The target was a bacterial putative Se/S carrier protein-like domain-containing protein.

Target sequence: MTEYGVILFHTTSSVMRAEKLLTKADHTVKLIPTPRQFSSDCGIALRFDWSQYEQVKLVLDEARIETDAIHFLDTKRV

Starting nanobody sequence (both chains numbered sequentially): QVQLQESGGGLVQAGGSLRLSCAASGSTFGIAIYGWYRQAPGKLRELVAAINDRGYTIYADSVKGRFTISRDNAKNTVYLQMNSLKAEDTAVYYCNAFSQTPDGDDDYWGQGTQVTVSS

This is the structural model for those sequences.
Amino acid sequence: MTEYGVILFHTTSSVMRAEKLLTKADHTVKLIPTPRQFSSDCGIALRFDWSQYEQVKLVLDEARIETDAIHFLDTKRV
Amino acid sequence: QVQLQESGGGLVQAGGSLRLSCAASGSTFGIAIYGWYRQAPGKLRELVAAINDRGYTIYADSVKGRFTISRDNAKNTVYLQMNSLKAEDTAVYYCNAFSQTPDGDDDYWGQGTQVTVSS
């Protein structure tokens, strides 16, 4: 069962910068609509593999990418 | 299953315009995000623009102010209007659809359409 996290952003610029940087660092990320359980100024978020949380967080911090929040995404597969 | 078919690519002079289309067919109900990506030879595929199911849009900095993504829900078609084209925009452009359904999430890609900008 693959577990996901979600990165929420305040701006669309931050979404694009994060997506580019994480993809370049060989992390699998996916654009998703901001999950409805979260409120956000931006209607698009990044989903990532939760097992990569520490590496993803490090990449974002070193590049000083501003994020709103990073959450574990409790989704169940059917 | 979702099928994506791109069209509208071609050869254009710098400063010119092109409009790309991506027609989606099949089980389009679950499509949450349409995206346009591009890939030049020897480079990684990069995100150009995306639009969610409520109309929110995002753009790469290199295309902001020149490119516009839009969708026509009646035709199940997403567009990329490309103005003020530069040589650096030369690439194969791919349409992407990310689908979220109770059966799972799926990622669909078109075959690509070549855009060549001559100086």
């Amino acid at each position: 069962m693959t577990e996901y996290g979600v990165i929420l952003f305040h701006t669309t610029s931050s979404v694009m910068r994060a997506e580019k940087l994480l993809t370049k660092a060989d992390h699998t990320v996916k654009l998703i609509p901001t999950p409805r359980q979260f409120s956000s100024d931006c209607g698009i978020a990044l989903r990532f593999d939760w097992s990569q949380y520490e590496q993803v967080k490090l990449v974002l911090d070193e590049a000083r990418i501003e994020t709103d929040a990073i959450h574990f995404l409790d989704t169940k597969r059917v | 299953q979702v099928q994506l078919q791109e069209s509208g690519g071609g050869l254009v002079q710098a400063g010119g315009s092109l409009r790309l289309s991506c027609a989606a067919s099949g089980s389009t109900f679950g499509i949450a995000i349409y995206g346009w990506y591009r890939q030049a030879p020897g480079k990684l595929r990069e995100l150009v623009a995306a639009i969610n199911d409520r109309g929110y849009t995002i753009y790469a900095d290199s295309v902001k102010g020149r490119f516009t993504i839009s969708r026509d829900n009646a035709k199940n078609t997403v567009y990329l209007q490309m103005n003020s084209l530069k040589a650096e925009d030369t690439a194969v452009y791919y349409c992407n659809a990310f689908s979220q359904t109770p059966d799972g999430d799926d990622d669909y890609w078109g075959q690509g359409t070549q855009v060549t900008v001559s100086s």

All structures and effects described here were computed, not measured, with each effect resting on how a predicted interface was rated.

The first candidate carried the binder mutations F98Y and P102Y, both in CDR3. F98 had rested against target K30, I32 and R47, whereas P102 had no stable partner. The pair was computed to be unfavorable, and the starting design remained the parent sequence. Y98 exchanged target R47 for P33 and Y102 made no lasting contact, so the added hydroxyl at 98 may have been a poor fit, although neither mutation was isolated.

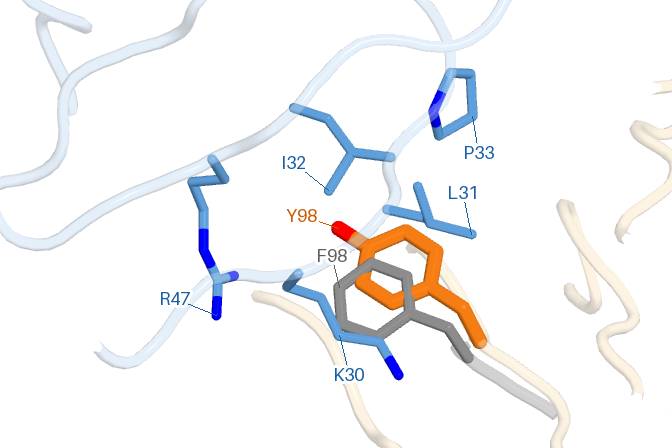
F98Y is shown with target K30, L31, I32, P33 and R47 (old side chain gray, new one orange, target residues blue). Each close-up shows one of several predicted models, with close polar atoms joined by dashes; the description keeps to bonds found in a majority of the models.

The next candidate combined R54F and Y59L in CDR2 with D107W in CDR3. R54 had grazed target T34 and G43, Y59 had grazed M16, and D107 had formed a salt bridge with K30. The modelled interface deteriorated sharply. The binder shifted, its F98 left target K30, and W107 only brushed target V59, while F54 and L59 had no stable partners. Loss of the charge pair was a plausible contributor.

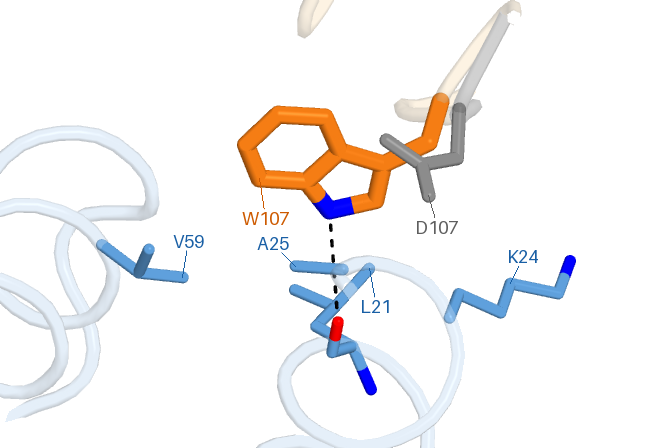
D107W is shown with target L21, K24, A25 and V59, the old binder superposed on the new pose.

Q100M replaced a CDR3 glutamine that had lightly touched target I32 and P33. The modelled interface improved, and this candidate became the parent sequence. M100 packed against target I32, while binder N52 gained target P33 and binder Y56 gained target T12 and I44. A flexible, nonpolar side chain probably suited the isoleucine surface better than an amide did.

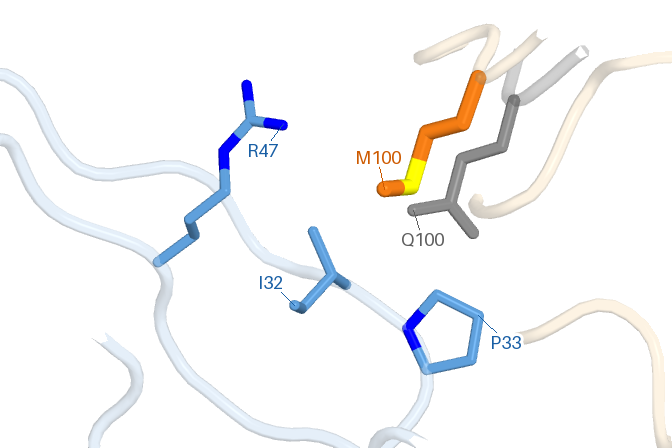
Q100M is shown with target I32, P33 and R47.

A32M in CDR1 was paired with Y59V in CDR2. A32 had sat against target P33, and Y59 had skimmed target M16. The combination was computed to be favorable, and both mutations were carried forward. M32 had no stable contact and V59 still only skimmed M16, but binder M100 now reached target L73 and took over R47 from binder F98. Any benefit therefore appeared indirect and could not be assigned to either mutation.

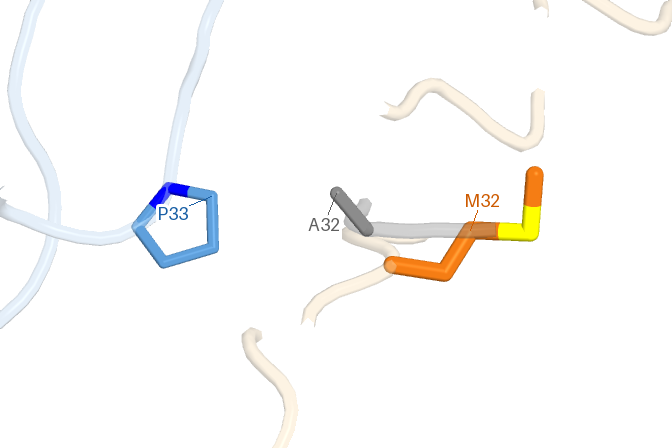
A32M is shown with target P33.

Y56I altered a CDR2 tyrosine that had lain against target G43 and I44. It was computed to be strongly unfavorable. I56 retained I44 but lost G43, although binder F98 regained target R47. Glycine leaves its backbone exposed, and a flat ring presumably covered that surface better than a shorter, β-branched side chain.

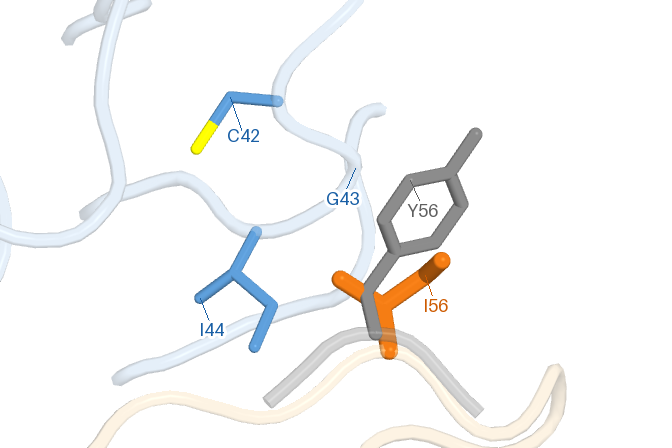
Y56I is shown with target C42, G43 and I44.

Another CDR2 candidate joined N52D to Y56L. N52 had hydrogen-bonded to the backbone of target G43 and contacted I44, the same residues that Y56 covered. The modelled interface deteriorated. L56 kept both partners, but D52 only grazed target P33 and I44, and binder R54 bonded to the G43 backbone instead. Aspartate lacks asparagine's side-chain hydrogen-bond donor, which may have mattered alongside the loss of the ring.

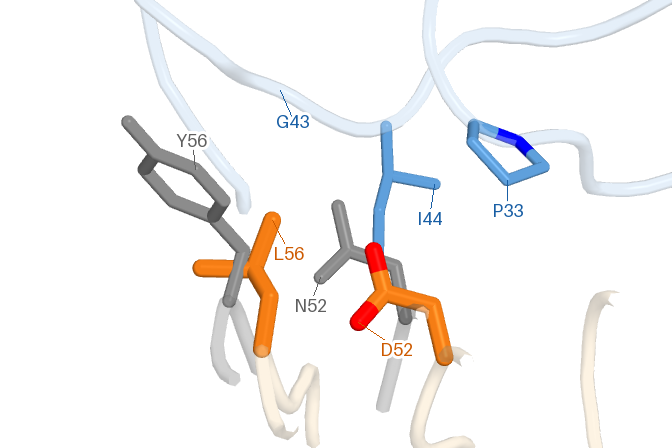
Y56L and N52D are shown with target P33, G43 and I44.

F98L exchanged the CDR3 ring that had lain on target K30 and I32 for a smaller aliphatic group. Relative to the parent sequence, the modelled interface deteriorated markedly. The nanobody adopted another orientation, with L98 against the helical target residues T12, S13 and M16. This suggested that phenylalanine had helped to anchor the original arrangement.

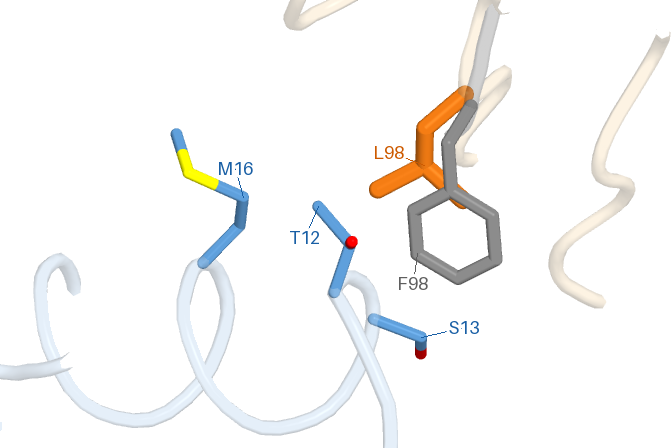
F98L is shown with target T12, S13 and M16, the old binder superposed on the new pose.

I58F enlarged a CDR2 residue that had nestled among target T12, V15, M16, L31 and I44. The mutation was computed to be highly unfavorable. The binder could no longer be placed reliably, leaving no new contacts to interpret. The largely nonpolar recess between helix and strands may have been too tight for a ring.

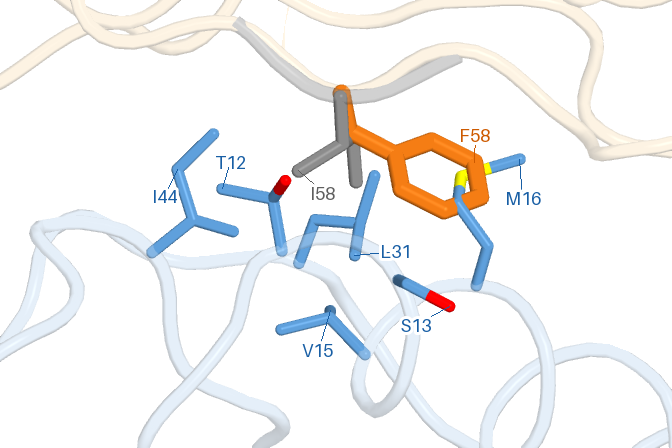
I58F is shown on the parent's pose with target T12, S13, V15, M16, L31 and I44.

N52S in CDR2 was tested with F98M in CDR3. N52 had bonded to the target G43 backbone and touched I44, while F98 had covered target K30 and I32. A large deterioration of the modelled interface followed. M98 kept both partners, S52 kept I44 without the hydrogen bond, and binder I58 lost target I44. Serine was possibly too short to make the bond, though the missing ring could also have contributed.

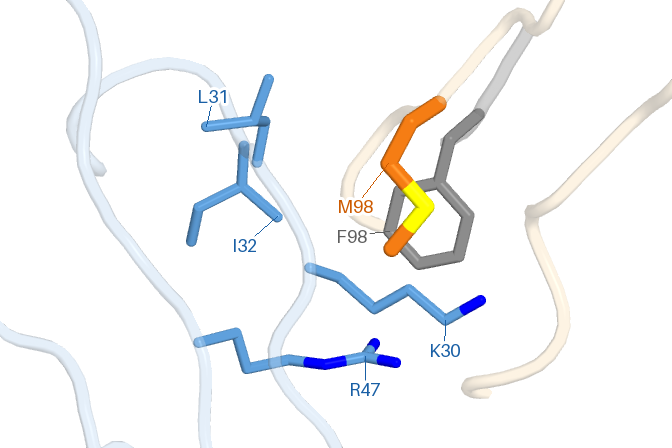
F98M is shown with target K30, L31, I32 and R47.

D53V removed a CDR2 carboxylate that had made only glancing contact with target P33 and R36. It was computed to be very unfavorable, and no dependable complex emerged. Such light contacts did not explain an effect this large; the aspartate may have supported the loop's shape or offset the positive charge of target R36.

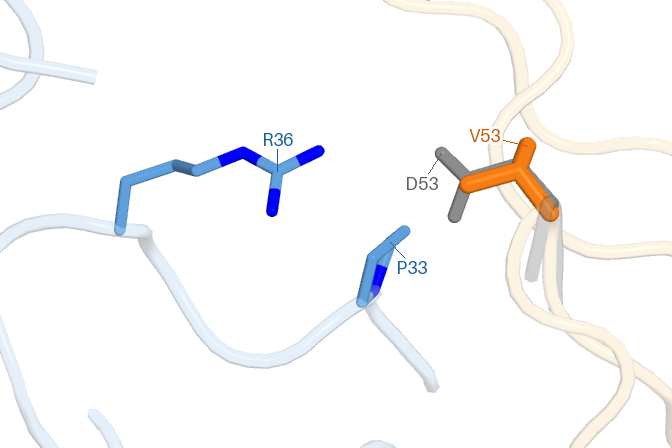
D53V is shown on the parent's pose with target P33 and R36.

I33V in CDR1 accompanied N52Y and I58M in CDR2. I33 had contacted target L31, I32 and I44, N52 had bonded to target G43, and I58 had filled the recess beside target M16. The modelled interface deteriorated severely, and the binder's placement became uncertain. A bulky ring at 52 and a longer chain at 58 were plausible causes, but the effects could not be separated.

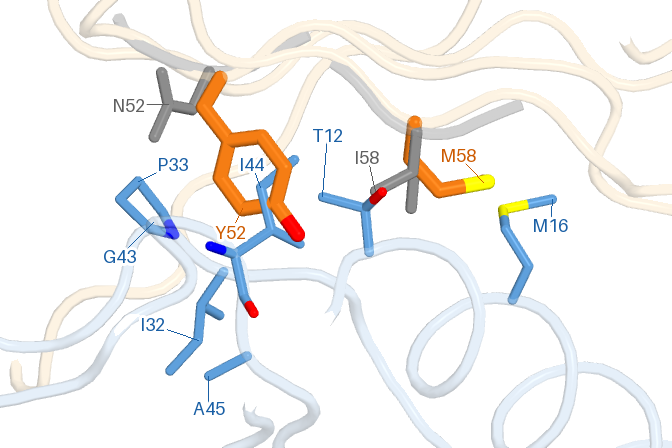
I58M and N52Y are shown on the parent's pose with target T12, M16, I32, P33, G43, I44 and A45.

I58N and F98S put polar groups in place of the CDR2 isoleucine in the recess and the CDR3 ring on target K30 and I32. Together they were computed to be strongly unfavorable. N58 hydrogen-bonded to target T12 but left V15, L31 and I44, while S98 bonded to the target L31 backbone but left I32. Binder N52 switched from target G43 to C42, and binder D107 lost its salt bridge. The new hydrogen bonds apparently could not repay the lost nonpolar packing and charge pairing.

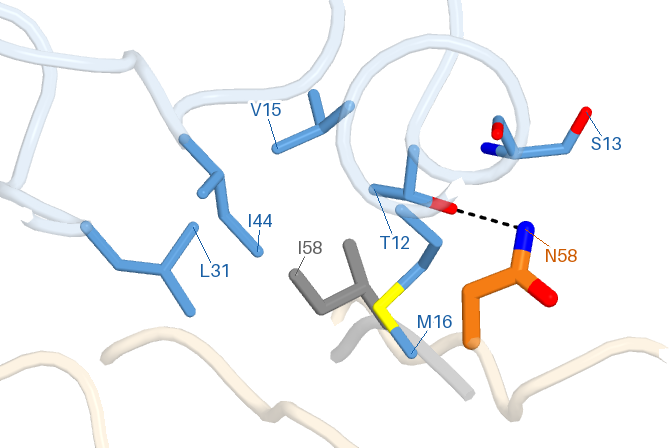
I58N is shown with target T12, S13, V15, M16, L31 and I44.

The reversion M32A was combined with I33V in CDR1 and Y56F in CDR2. M32 had lacked a stable partner, I33 had touched target L31, I32 and I44, and Y56 had touched target G43 and I44. The modelled interface improved, and all three mutations entered the parent sequence. A32 recovered target P33, V33 traded target I44 for P33, and F56 spread across target T12, C42, G43 and I44. Removing the hydroxyl may have let the ring settle more closely, although its share of the gain was unknown.

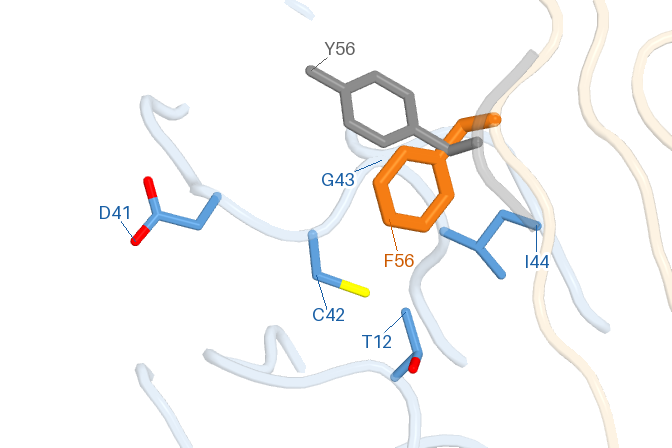
Y56F is shown with target T12, D41, C42, G43 and I44.

D53E in CDR2 came with D105F in CDR3. D53 had brushed target P33, and D105 had formed a salt bridge with target R47. This candidate was computed to be unfavorable. E53 pressed against P33 and F105 reached target Y4 and T75, but R47 lost both its salt bridge and its contact with binder M100. Those losses seemed to outweigh the added packing.

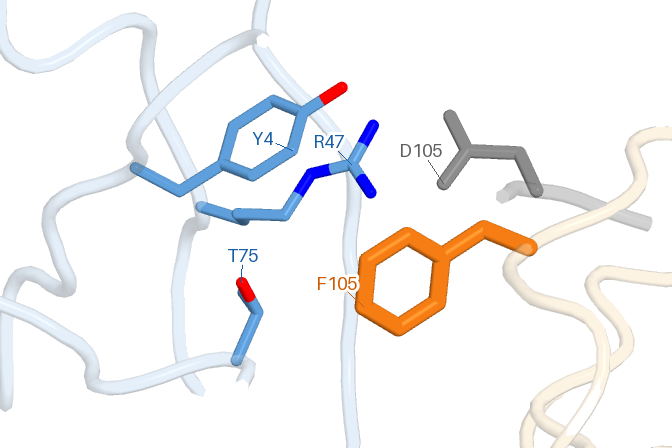
D105F is shown with target Y4, R47 and T75.

N52T and F56Y both fell in CDR2. N52 had contacted target P33 and I44 while bonding to G43, and F56 had covered target T12, C42, G43 and I44. The modelled interface deteriorated. T52 preserved the packing without the hydrogen bond, Y56 retained only G43, and target R47 passed from binder M100 to F98. Either the lost bond or the ring's reduced coverage could have been responsible.

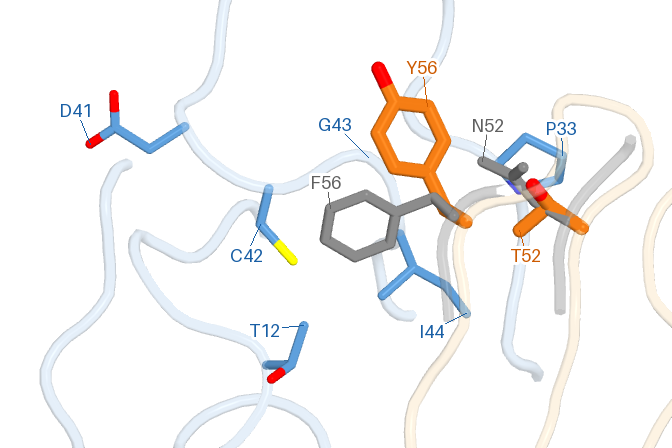
F56Y and N52T are shown with target T12, P33, D41, C42, G43 and I44.

V33W in CDR1 was paired with D107Q in CDR3. V33 had lain along target L31, I32 and P33, and D107 had formed its salt bridge with target K30. The mutations were computed to be highly unfavorable, and no reliable binding geometry was found. Tryptophan may have crowded the strand, while neutral glutamine could not preserve the charge pair.

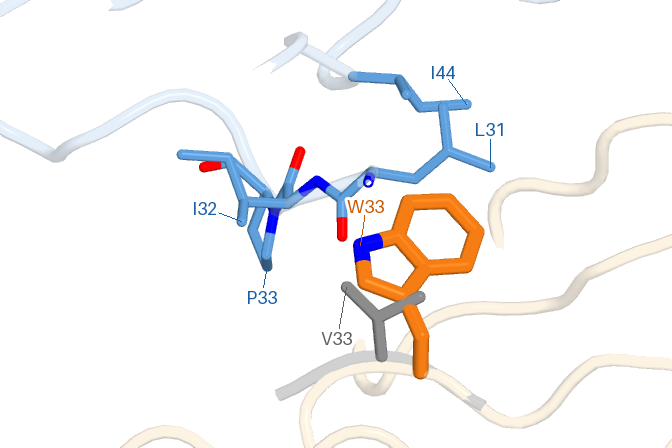
V33W is shown on the parent's pose with target L31, I32, P33 and I44.

I51T and D53S in CDR2 were introduced with F98Y in CDR3. I51 and D53 had grazed target I44 and P33, respectively, and F98 had rested on target K30 and I32. The modelled interface deteriorated greatly, leaving the binder without a trustworthy position. F98Y had stayed in place in an earlier background, hinting that the CDR2 mutations contributed, but the contacts offered no clear explanation.

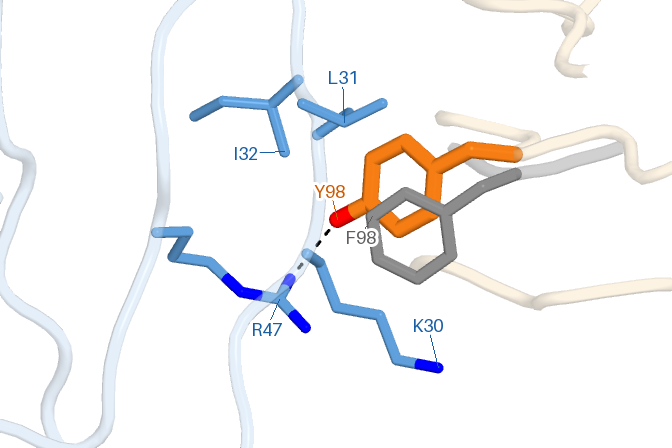
F98Y is shown with target K30, L31, I32 and R47.

The best design overall carried I33V, Y56F, Y59V and Q100M. Its interface was confidently predicted and computed to be far more favorable than the starting one.

Final sequence: QVQLQESGGGLVQAGGSLRLSCAASGSTFGIAVYGWYRQAPGKLRELVAAINDRGFTIVADSVKGRFTISRDNAKNTVYLQMNSLKAEDTAVYYCNAFSMTPDGDDDYWGQGTQVTVSS

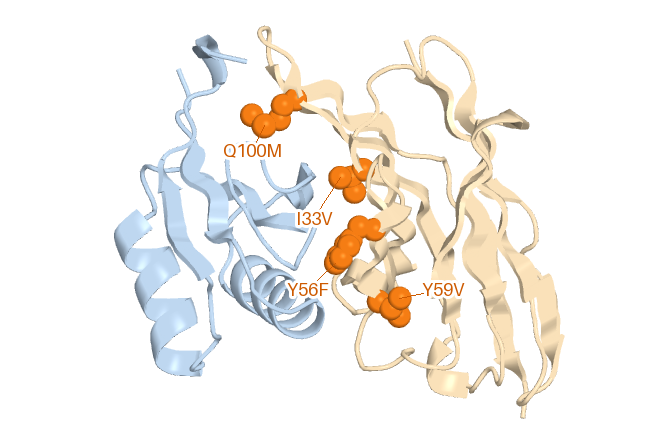
The final complex is shown with the target pale blue, the binder pale orange and side chains that differ from the start as orange spheres.

The predictions favored closely fitted nonpolar side chains around target L31, I32, P33 and I44. Binder A32 and V33 supplied compact groups beside target P33, binder I58 filled the recess between helix and strands, and framework L47 met target M16, E19 and L31. Phenylalanine was preferred at binder position 56, over target G43, and at 98, over target K30 and I32. A flexible methionine at 100 reached target Y4, I32, R47 and L73.

Around this core, the predictions favored keeping binder N52 for its hydrogen bond to the target G43 backbone, binder D105 and D107 for salt bridges to target R47 and K30, and binder D53 despite its light contact. They disfavored a ring at 58, isoleucine at 56, leucine at 98 and valine at 53. On evidence from combined mutations only, they also argued against bulky groups at 33 or 52, polar replacements at 58 and 98, and trading a salt bridge for extra nonpolar surface.